Scientist: A phenylalanine on a loop of the target, bacterial arsenate reductase, lies in the middle of the site this nanobody covers. Here are the sequences, each numbered sequentially rather than by an antibody scheme.

Target: MALTFYWYPKCGTCRKAKKWLDEHEIAYEAVHIVENPPSKAQLKDYYEKSGLEIKKLFNTSGQKYRELGLKDKIPALSEDELLEMLASDGMLIKRPILAGDAFALFGFNEEDYEKNL

Starting nanobody: EVQLVESGGGQVETGGSLRLSCQASGSTVNAPIMAWFRQRPGKEREFVATIFIIIGHITYGSSVKGRFTISRDNAKSTVYLQMNSLKPEDTAVYYCYAYKRGVESWGQGTQVTVSS

Folding the sequences together gives this model.
């Protein structure tokens, strides 16, 4: 019953989330989001389980997001195209991701972790 | 140990409606995450709907969004799935699910059959 935790070790938010999970003894498998990004099919599953607008799946503070001009391009692309783009480059994906059978959480909010885990 | 019991399954014609119920008991009472999954003939079990009871968030699989509604009655420890505009593709065994403090619980399933 382990969760899958996608993270980037250099990301402060990811480290806070990992510390929270470890302190609360939550079982998870850690996956490096850049070296082993979730597949397009996995991202579609997580997107649906998250209930988020698809633009929220993007790492908007990242250099790659800004260089590609994604703020202006996202409204013109289909969800399928956006999921394919996210799957192609783990640096584009909002992190961390905590994925279970019935839910997926993007980013780290301590209150959300406390209330749901 | 199974502490989730589904009911409300049955046969219905295309375009019809059914309401599934899931009674939680014991350790699954007030689970912060409850959900419905289904397994269609010859397919893997798939996500249908989740309700995050404490934060009030609700999510749906794309194939059922707009047609199905998940809800809860905390006083009865019951989660419901209202299924409208049913299609033959909705024929499946529907499973109730709960997640609480690292533990997943699954119901035994209830059959829904949608005839053409």
């Amino acid at each position: 019953m382990a969760l899958t935790f996608y993270w980037y070790p250099k990301c402060g938010t990811c480290r806070k989330a990992k510390k929270w999970l470890d302190e609360h003894e939550i079982a998870y498998e850690a996956v490096h989001i850049v070296e082993n990004p979730p597949s397009k099919a996995q991202l579609k599953d997580y997107y649906e389980k998250s209930g988020l607008e698809i633009k929220k799946l993007f790492n908007t503070s990242g250099q790659k997001y800004r260089e590609l001009g994604l703020k202006d391009k996202i409204p013109a692309l289909s969800e399928d195209e956006l999921l394919e783009m996210l799957a192609s480059d783990g640096m584009l994906i909002k992190r961390p991701i905590l994925a279970g059978d019935a839910f997926a959480l993007f980013g780290f909010n301590e209150e959300d972790y406390e209330k749901n885990l | 140990e199974v502490q989730l019991v589904e009911s409300g399954g049955g046969q219905v014609e295309t375009g019809g409606s059914l309401r599934l119920s899931c009674q939680a008991s014991g350790s699954t009472v007030n689970a912060p995450i409850m959900a419905w999954f289904r397994q269609r003939p010859g397919k893997e079990r798939e996500f249908v709907a989740t309700i995050f009871i404490i934060i009030g968030h609700i999510t749906y699989g794309s194939s059922v969004k707009g047609r199905f509604t998940i809800s809860r009655d905390n006083a009865k420890s019951t989660v419901y799935l209202q299924m409208n505009s049913l299609k033959p593709e909705d024929t499946a065994v529907y499973y109730c699910y709960a997640y609480k403090r690292g533990v997943e619980s699954w119901g035994q399933g209830t059959q829904v059959t949608v005839s053409s």

How does the binder meet that residue?

Colleague: That is target Phe103, and binder Ile33, Phe52 and Tyr99 gather around it. On one side lies the target's C-terminal stretch, Lys115 to Leu117. On the other, binder CDR2 forms hydrogen bonds with the backbone of target Lys49 and Ser50. All structures and binding outcomes here are predictions from modeling, not measurements. Each variant is compared with the parent, the best design up to that point.

Scientist: What does p.Arg101Leu do in the binder's CDR3?

Colleague: It gives a predicted gain and becomes the parent. The arginine only grazes target Leu117, whereas the leucine forms a backbone-to-backbone hydrogen bond with it. Any residue could supply those main-chain atoms, so the likely explanation is that leucine lets the loop settle better beside the target's hydrophobic last residue.

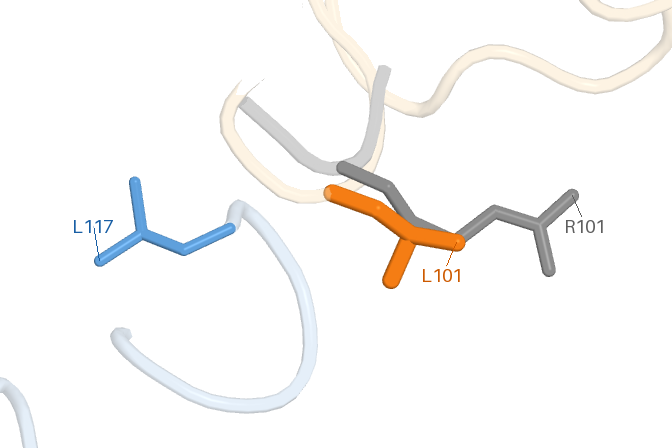
Binder edit p.Arg101Leu beside target Leu117, with the old side chain gray, the new one orange and target residues blue. In every panel, a dashed line is a polar contact in that particular model; the text follows the consensus of the predictions, so the two can differ.

Scientist: And p.Ile55Glu, in CDR2?

Colleague: Predicted affinity decreases, so the parent stays. Binder Ile55 rests against target Lys115, but glutamate finds no lasting contact, and binder Ile33 also loses target Asn116. Opposite charges do not guarantee a salt bridge. The isoleucine may be using the lysine's hydrocarbon stem, which a carboxylate suits poorly.

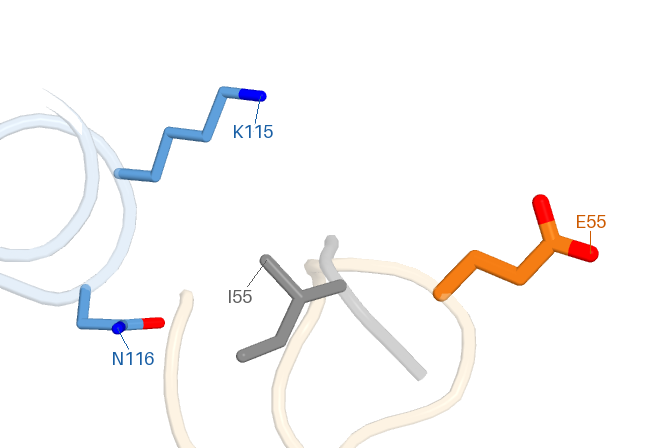
Binder edit p.Ile55Glu near target Lys115 and Asn116.

Scientist: How does p.Thr59Ser fare, further along CDR2?

Colleague: The predicted effect is negative, and threonine is kept. Both side chains touch target Lys49 and hydrogen-bond to its backbone, but only threonine also reaches target Gly51. Its extra methyl group probably fills space beside that glycine.

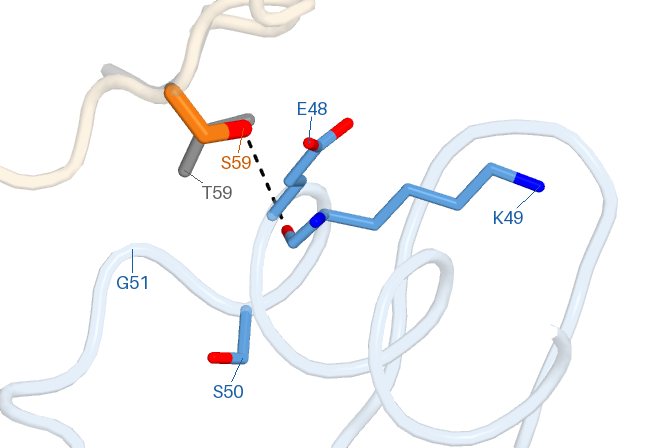
Binder edit p.Thr59Ser with target Glu48, Lys49, Ser50 and Gly51.

Scientist: What about p.Thr59Tyr/p.Tyr99Leu/p.Leu101Ile?

Colleague: That is a large predicted loss, and none of it carries forward. The variant cannot be placed reliably on the target. In the parent, binder Thr59 holds the backbone of target Lys49, binder Tyr99 lies against target Leu3, Phe103 and Leu117, and binder Leu101 bonds to that last leucine. Extra bulk at 59, a lost ring at 99 or altered branching at 101 could each contribute.

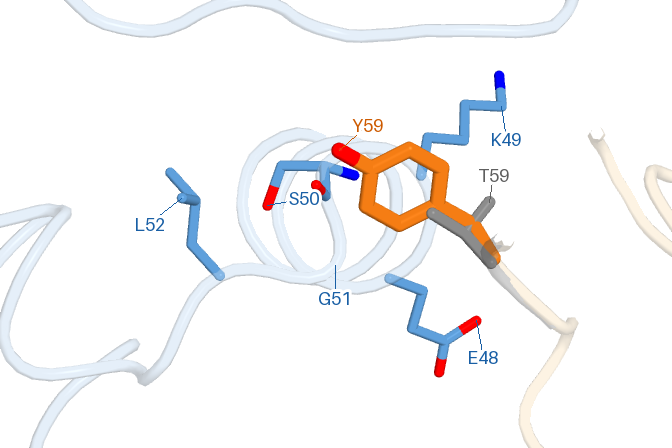
Binder edit p.Thr59Tyr, overlaid on the parent's pose, with target Glu48 through Leu52.

Scientist: How does p.Ile55His/p.Leu101Phe compare?

Colleague: Predicted affinity decreases, and the parent stands. Histidine still meets target Lys115, and binder Glu104 gains contact with target Asp101. However, the new phenylalanine only brushes target Leu117, without the backbone hydrogen bond. That missing bond is a plausible cause, although the two edits are not separated.

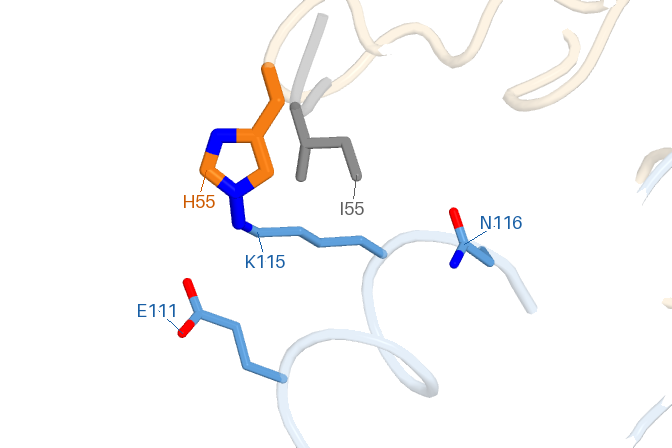
Binder edit p.Ile55His near target Glu111, Lys115 and Asn116.

Scientist: What happens with p.Gly102Arg in CDR3?

Colleague: It brings a predicted loss, so glycine remains. Binder Gly102 has only faint contact with target Ile26 and Leu117. Arginine leans on that isoleucine and hydrogen-bonds to the backbone of target His24, but binder Tyr99 loses target Leu3. The new contacts may come at the cost of the loop's fit in the hydrophobic patch.

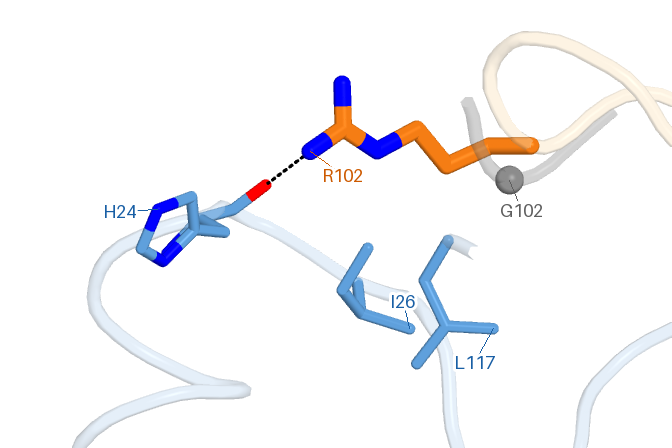
Binder edit p.Gly102Arg with target His24, Ile26 and Leu117.

Scientist: And p.Phe52Leu/p.Tyr99Asp?

Colleague: The predicted effect is strongly negative, and both edits are dropped. No dependable binding arrangement emerges. Binder Phe52 in CDR2 normally contacts target Phe103 and Asn116, while binder Tyr99 meets the same phenylalanine from CDR3. Removing both rings and putting a charge among nonpolar residues probably undermines the core, though neither edit can be singled out.

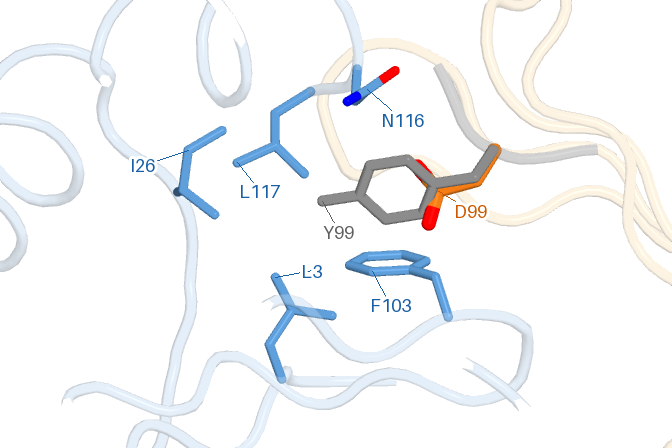
Binder edit p.Tyr99Asp, overlaid on the parent's pose, with target Leu3, Ile26, Phe103, Asn116 and Leu117.

Scientist: What does p.Gly102Val give?

Colleague: A large predicted loss, leaving the parent unchanged. The model no longer settles on a trustworthy complex, although glycine contributes little direct contact near target Ile26. Since arginine also loses here, I infer that the loop needs glycine's compactness or backbone freedom. Valine, branched close to the backbone, would be especially restrictive.

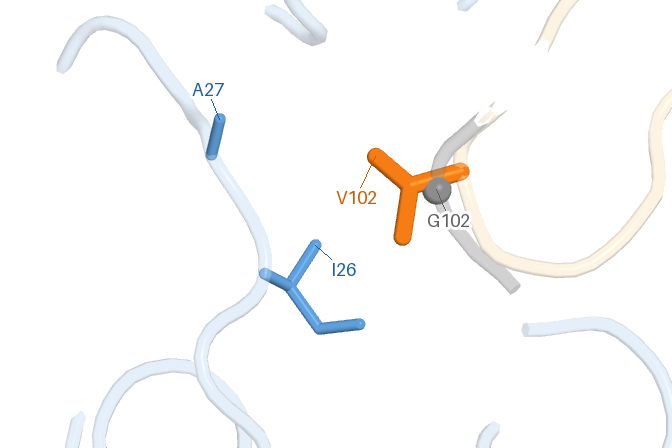
Binder edit p.Gly102Val near target Ile26 and Ala27.

Scientist: What is the outcome for p.His57Gln in CDR2?

Colleague: Predicted affinity decreases, and histidine stays. Glutamine preserves the hydrogen bond to the backbone of target Ser50 but gives up the contact with target Gly51. Binder Thr59 also loses its bond to the backbone of target Lys49. A flat ring may steady this stretch better than a flexible amide does.

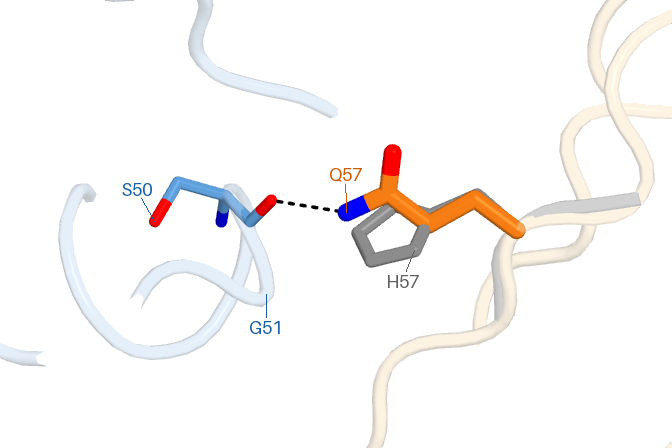
Binder edit p.His57Gln with target Ser50 and Gly51.

Scientist: How about p.Ile33Phe/p.Ile55Thr?

Colleague: The pair produces a large predicted loss and is set aside. Its position on the target is uncertain. In the parent, Ile33 of CDR1 fits against target Phe103 and Asn116, and Ile55 against target Lys115. A bigger ring could crowd the first spot, but this variant alone cannot assign the cause.

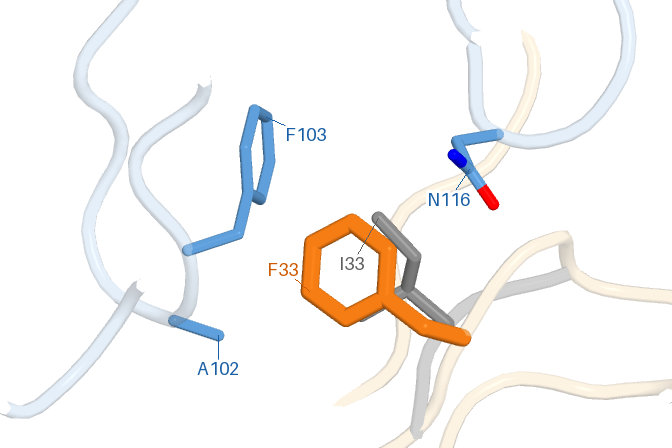
Binder edit p.Ile33Phe, overlaid on the parent's pose, with target Ala102, Phe103 and Asn116.

Scientist: And p.Ile55Thr by itself?

Colleague: Predicted affinity increases, making this the new parent. Threonine keeps the contact with target Lys115. Binder Pro32 and Leu101 now sit against target Leu117, while binder Tyr99 lets go of it. A smaller side chain that retains isoleucine's branching may allow a better fit around the target's tail. This also points to binder Phe33 as the problem in the preceding pair.

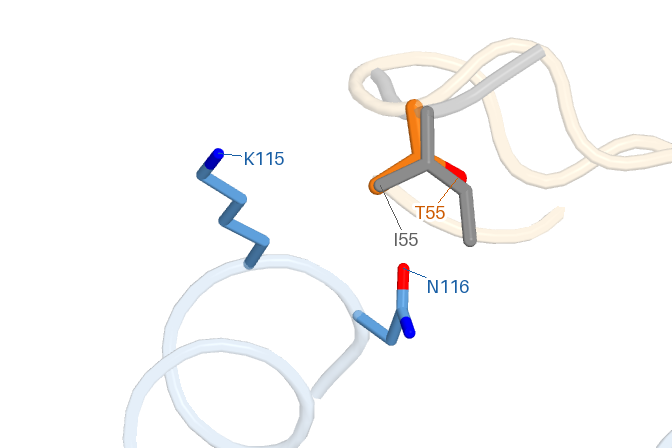
Binder edit p.Ile55Thr near target Lys115 and Asn116.

Scientist: What comes of p.Phe52Asn/p.Tyr99Trp?

Colleague: Predicted affinity decreases sharply, so neither edit is retained. There is no credible docked structure to inspect. Both of the parent's rings touch target Phe103, and this variant makes one position small and polar while enlarging the other. A gap, crowding or both could be responsible.

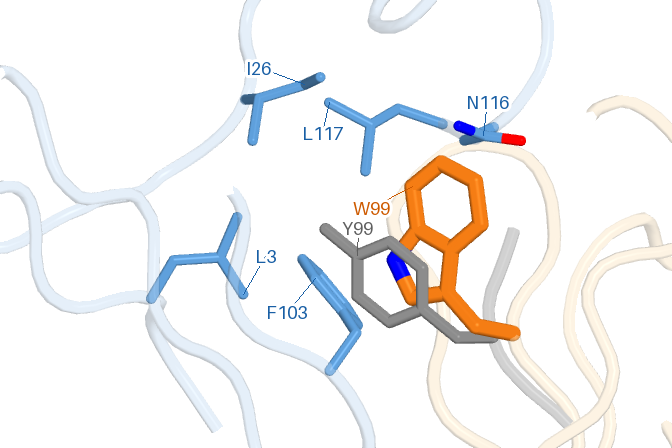
Binder edit p.Tyr99Trp, overlaid on the parent's pose, with target Leu3, Ile26, Phe103, Asn116 and Leu117.

Scientist: What about p.Pro32Tyr/p.Ala35Phe in CDR1?

Colleague: The predicted effect is strongly negative, and the parent is unchanged. The binder's placement becomes unreliable. Its Pro32 normally nestles against target Asn116 and Leu117, and its Ala35 just reaches target Ala102. Two large rings may not fit where these compact residues sit, but their separate effects are unknown.

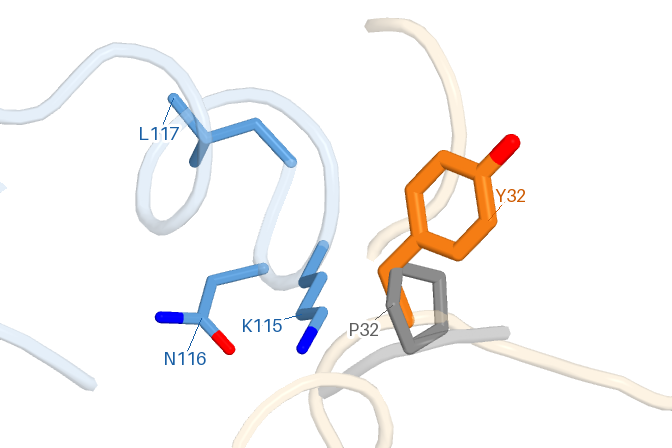
Binder edit p.Pro32Tyr, overlaid on the parent's pose, with target Lys115, Asn116 and Leu117.

Scientist: How does p.Tyr99Phe/p.Lys100Arg fare in CDR3?

Colleague: It yields a predicted gain and takes over as parent. Phenylalanine keeps tyrosine's contacts with target Leu3 and Phe103, and arginine, like lysine, only skims target Leu117. Binder Glu104 trades a hydrogen bond to the backbone of target Met1 for contact with target Ala2. These contacts do not clearly explain the gain. Shedding a hydroxyl might suit the nonpolar surroundings, but neither edit is isolated.

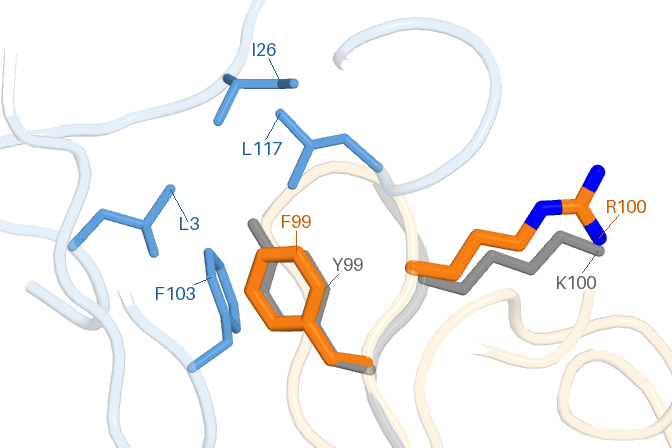
Binder edits p.Tyr99Phe/p.Lys100Arg with target Leu3, Ile26, Phe103 and Leu117.

Scientist: And p.Ile33Ala?

Colleague: Predicted affinity decreases steeply, so isoleucine stays. With alanine, no convincing complex forms in the model. A methyl group probably cannot fill the space binder Ile33 occupies against target Phe103 and Asn116. Together with the phenylalanine variant, this suggests a position sensitive to both size and shape.

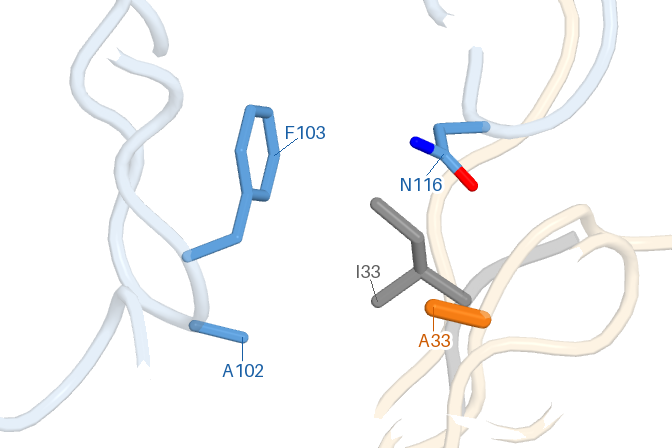
Binder edit p.Ile33Ala, overlaid on the parent's pose, with target Ala102, Phe103 and Asn116.

Scientist: What does p.Pro32Trp do?

Colleague: It causes a large predicted loss and is not kept. Proline sits closely against target Asn116 and Leu117, whereas tryptophan makes only glancing contact with them and with target Lys115. Its broad, rigid ring seems unable to tuck in, which also fits the earlier variant carrying tyrosine here.

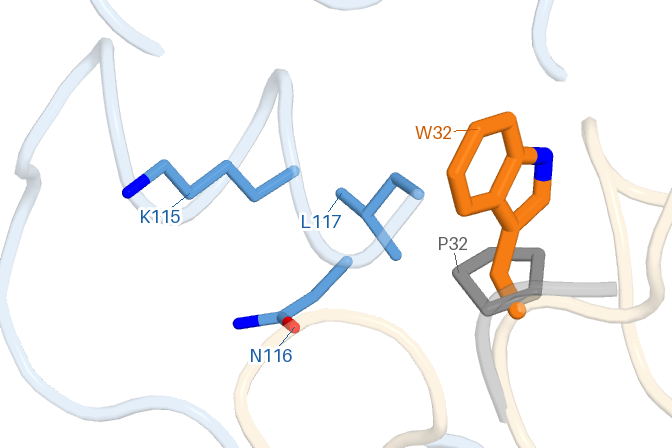
Binder edit p.Pro32Trp with target Lys115, Asn116 and Leu117.

Scientist: And p.Pro32Lys/p.His57Tyr/p.Glu104Asp?

Colleague: The predicted effect is positive, and all three carry forward. Lysine preserves proline's contacts with target Asn116 and Leu117 and adds a hydrogen bond to the backbone of target Glu114. Tyrosine bonds to the backbone of target Gly51 as well as Ser50. Binder Asp104 loses the contact with target Ala2 and remains near the like charge of target Asp101. The added hydrogen bonds plausibly help, but no single edit can take the credit.

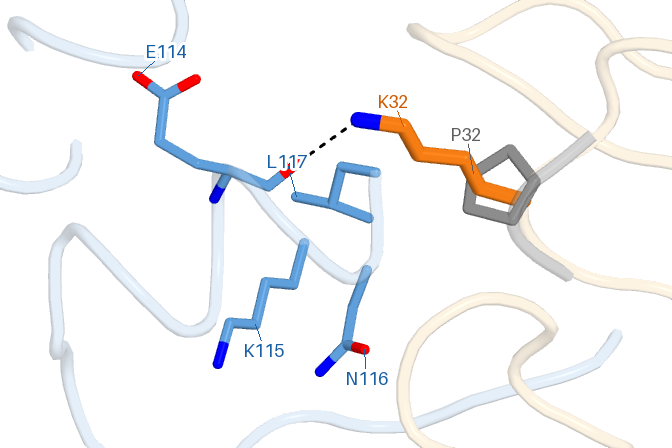
Binder edit p.Pro32Lys with target Glu114, Lys115, Asn116 and Leu117.

Scientist: Which design comes out best overall?

Colleague: That last variant, with a large predicted gain over the start and a confidently modeled interface. It carries p.Pro32Lys/p.Ile55Thr/p.His57Tyr/p.Tyr99Phe/p.Lys100Arg/p.Arg101Leu/p.Glu104Asp.

Its sequence is: EVQLVESGGGQVETGGSLRLSCQASGSTVNAKIMAWFRQRPGKEREFVATIFIITGYITYGSSVKGRFTISRDNAKSTVYLQMNSLKPEDTAVYYCYAFRLGVDSWGQGTQVTVSS

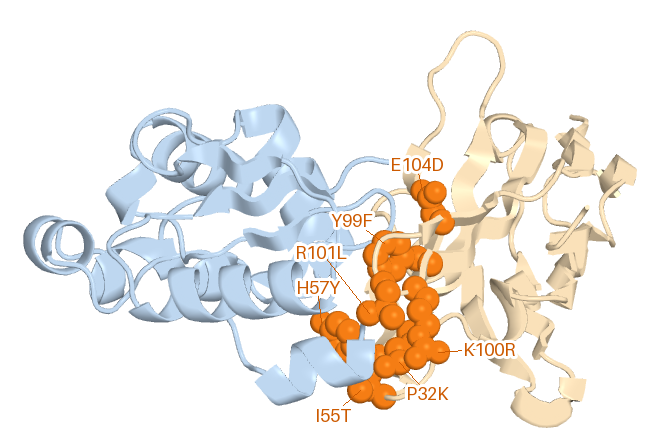
The final complex, with the target pale blue, the binder pale orange and side chains that differ from the start as orange spheres.

Scientist: So what does this target want from a binder?

Colleague: The predictions favor a closely fitted hydrophobic core around target Phe103, with isoleucine at binder position 33 and phenyl rings at 52 and 99, although those rings are only changed alongside other edits. Binder Phe37, Thr50 and Tyr97 support it at the target's Asp101 and Ala102.

Along the target's tail, they favor leucine at binder position 101, its backbone bonded to target Leu117, and a compact threonine at 55 against target Lys115. Proline or a slender lysine fits at 32. For the exposed backbone of target Lys49 to Gly51, they favor a hydrogen-bonding ring at binder position 57 and threonine at 59.

They argue against bulky aromatics at binder position 32, shrinking or enlarging its Ile33, glutamate at 55, and replacing its Gly102, even when the replacement makes new contacts.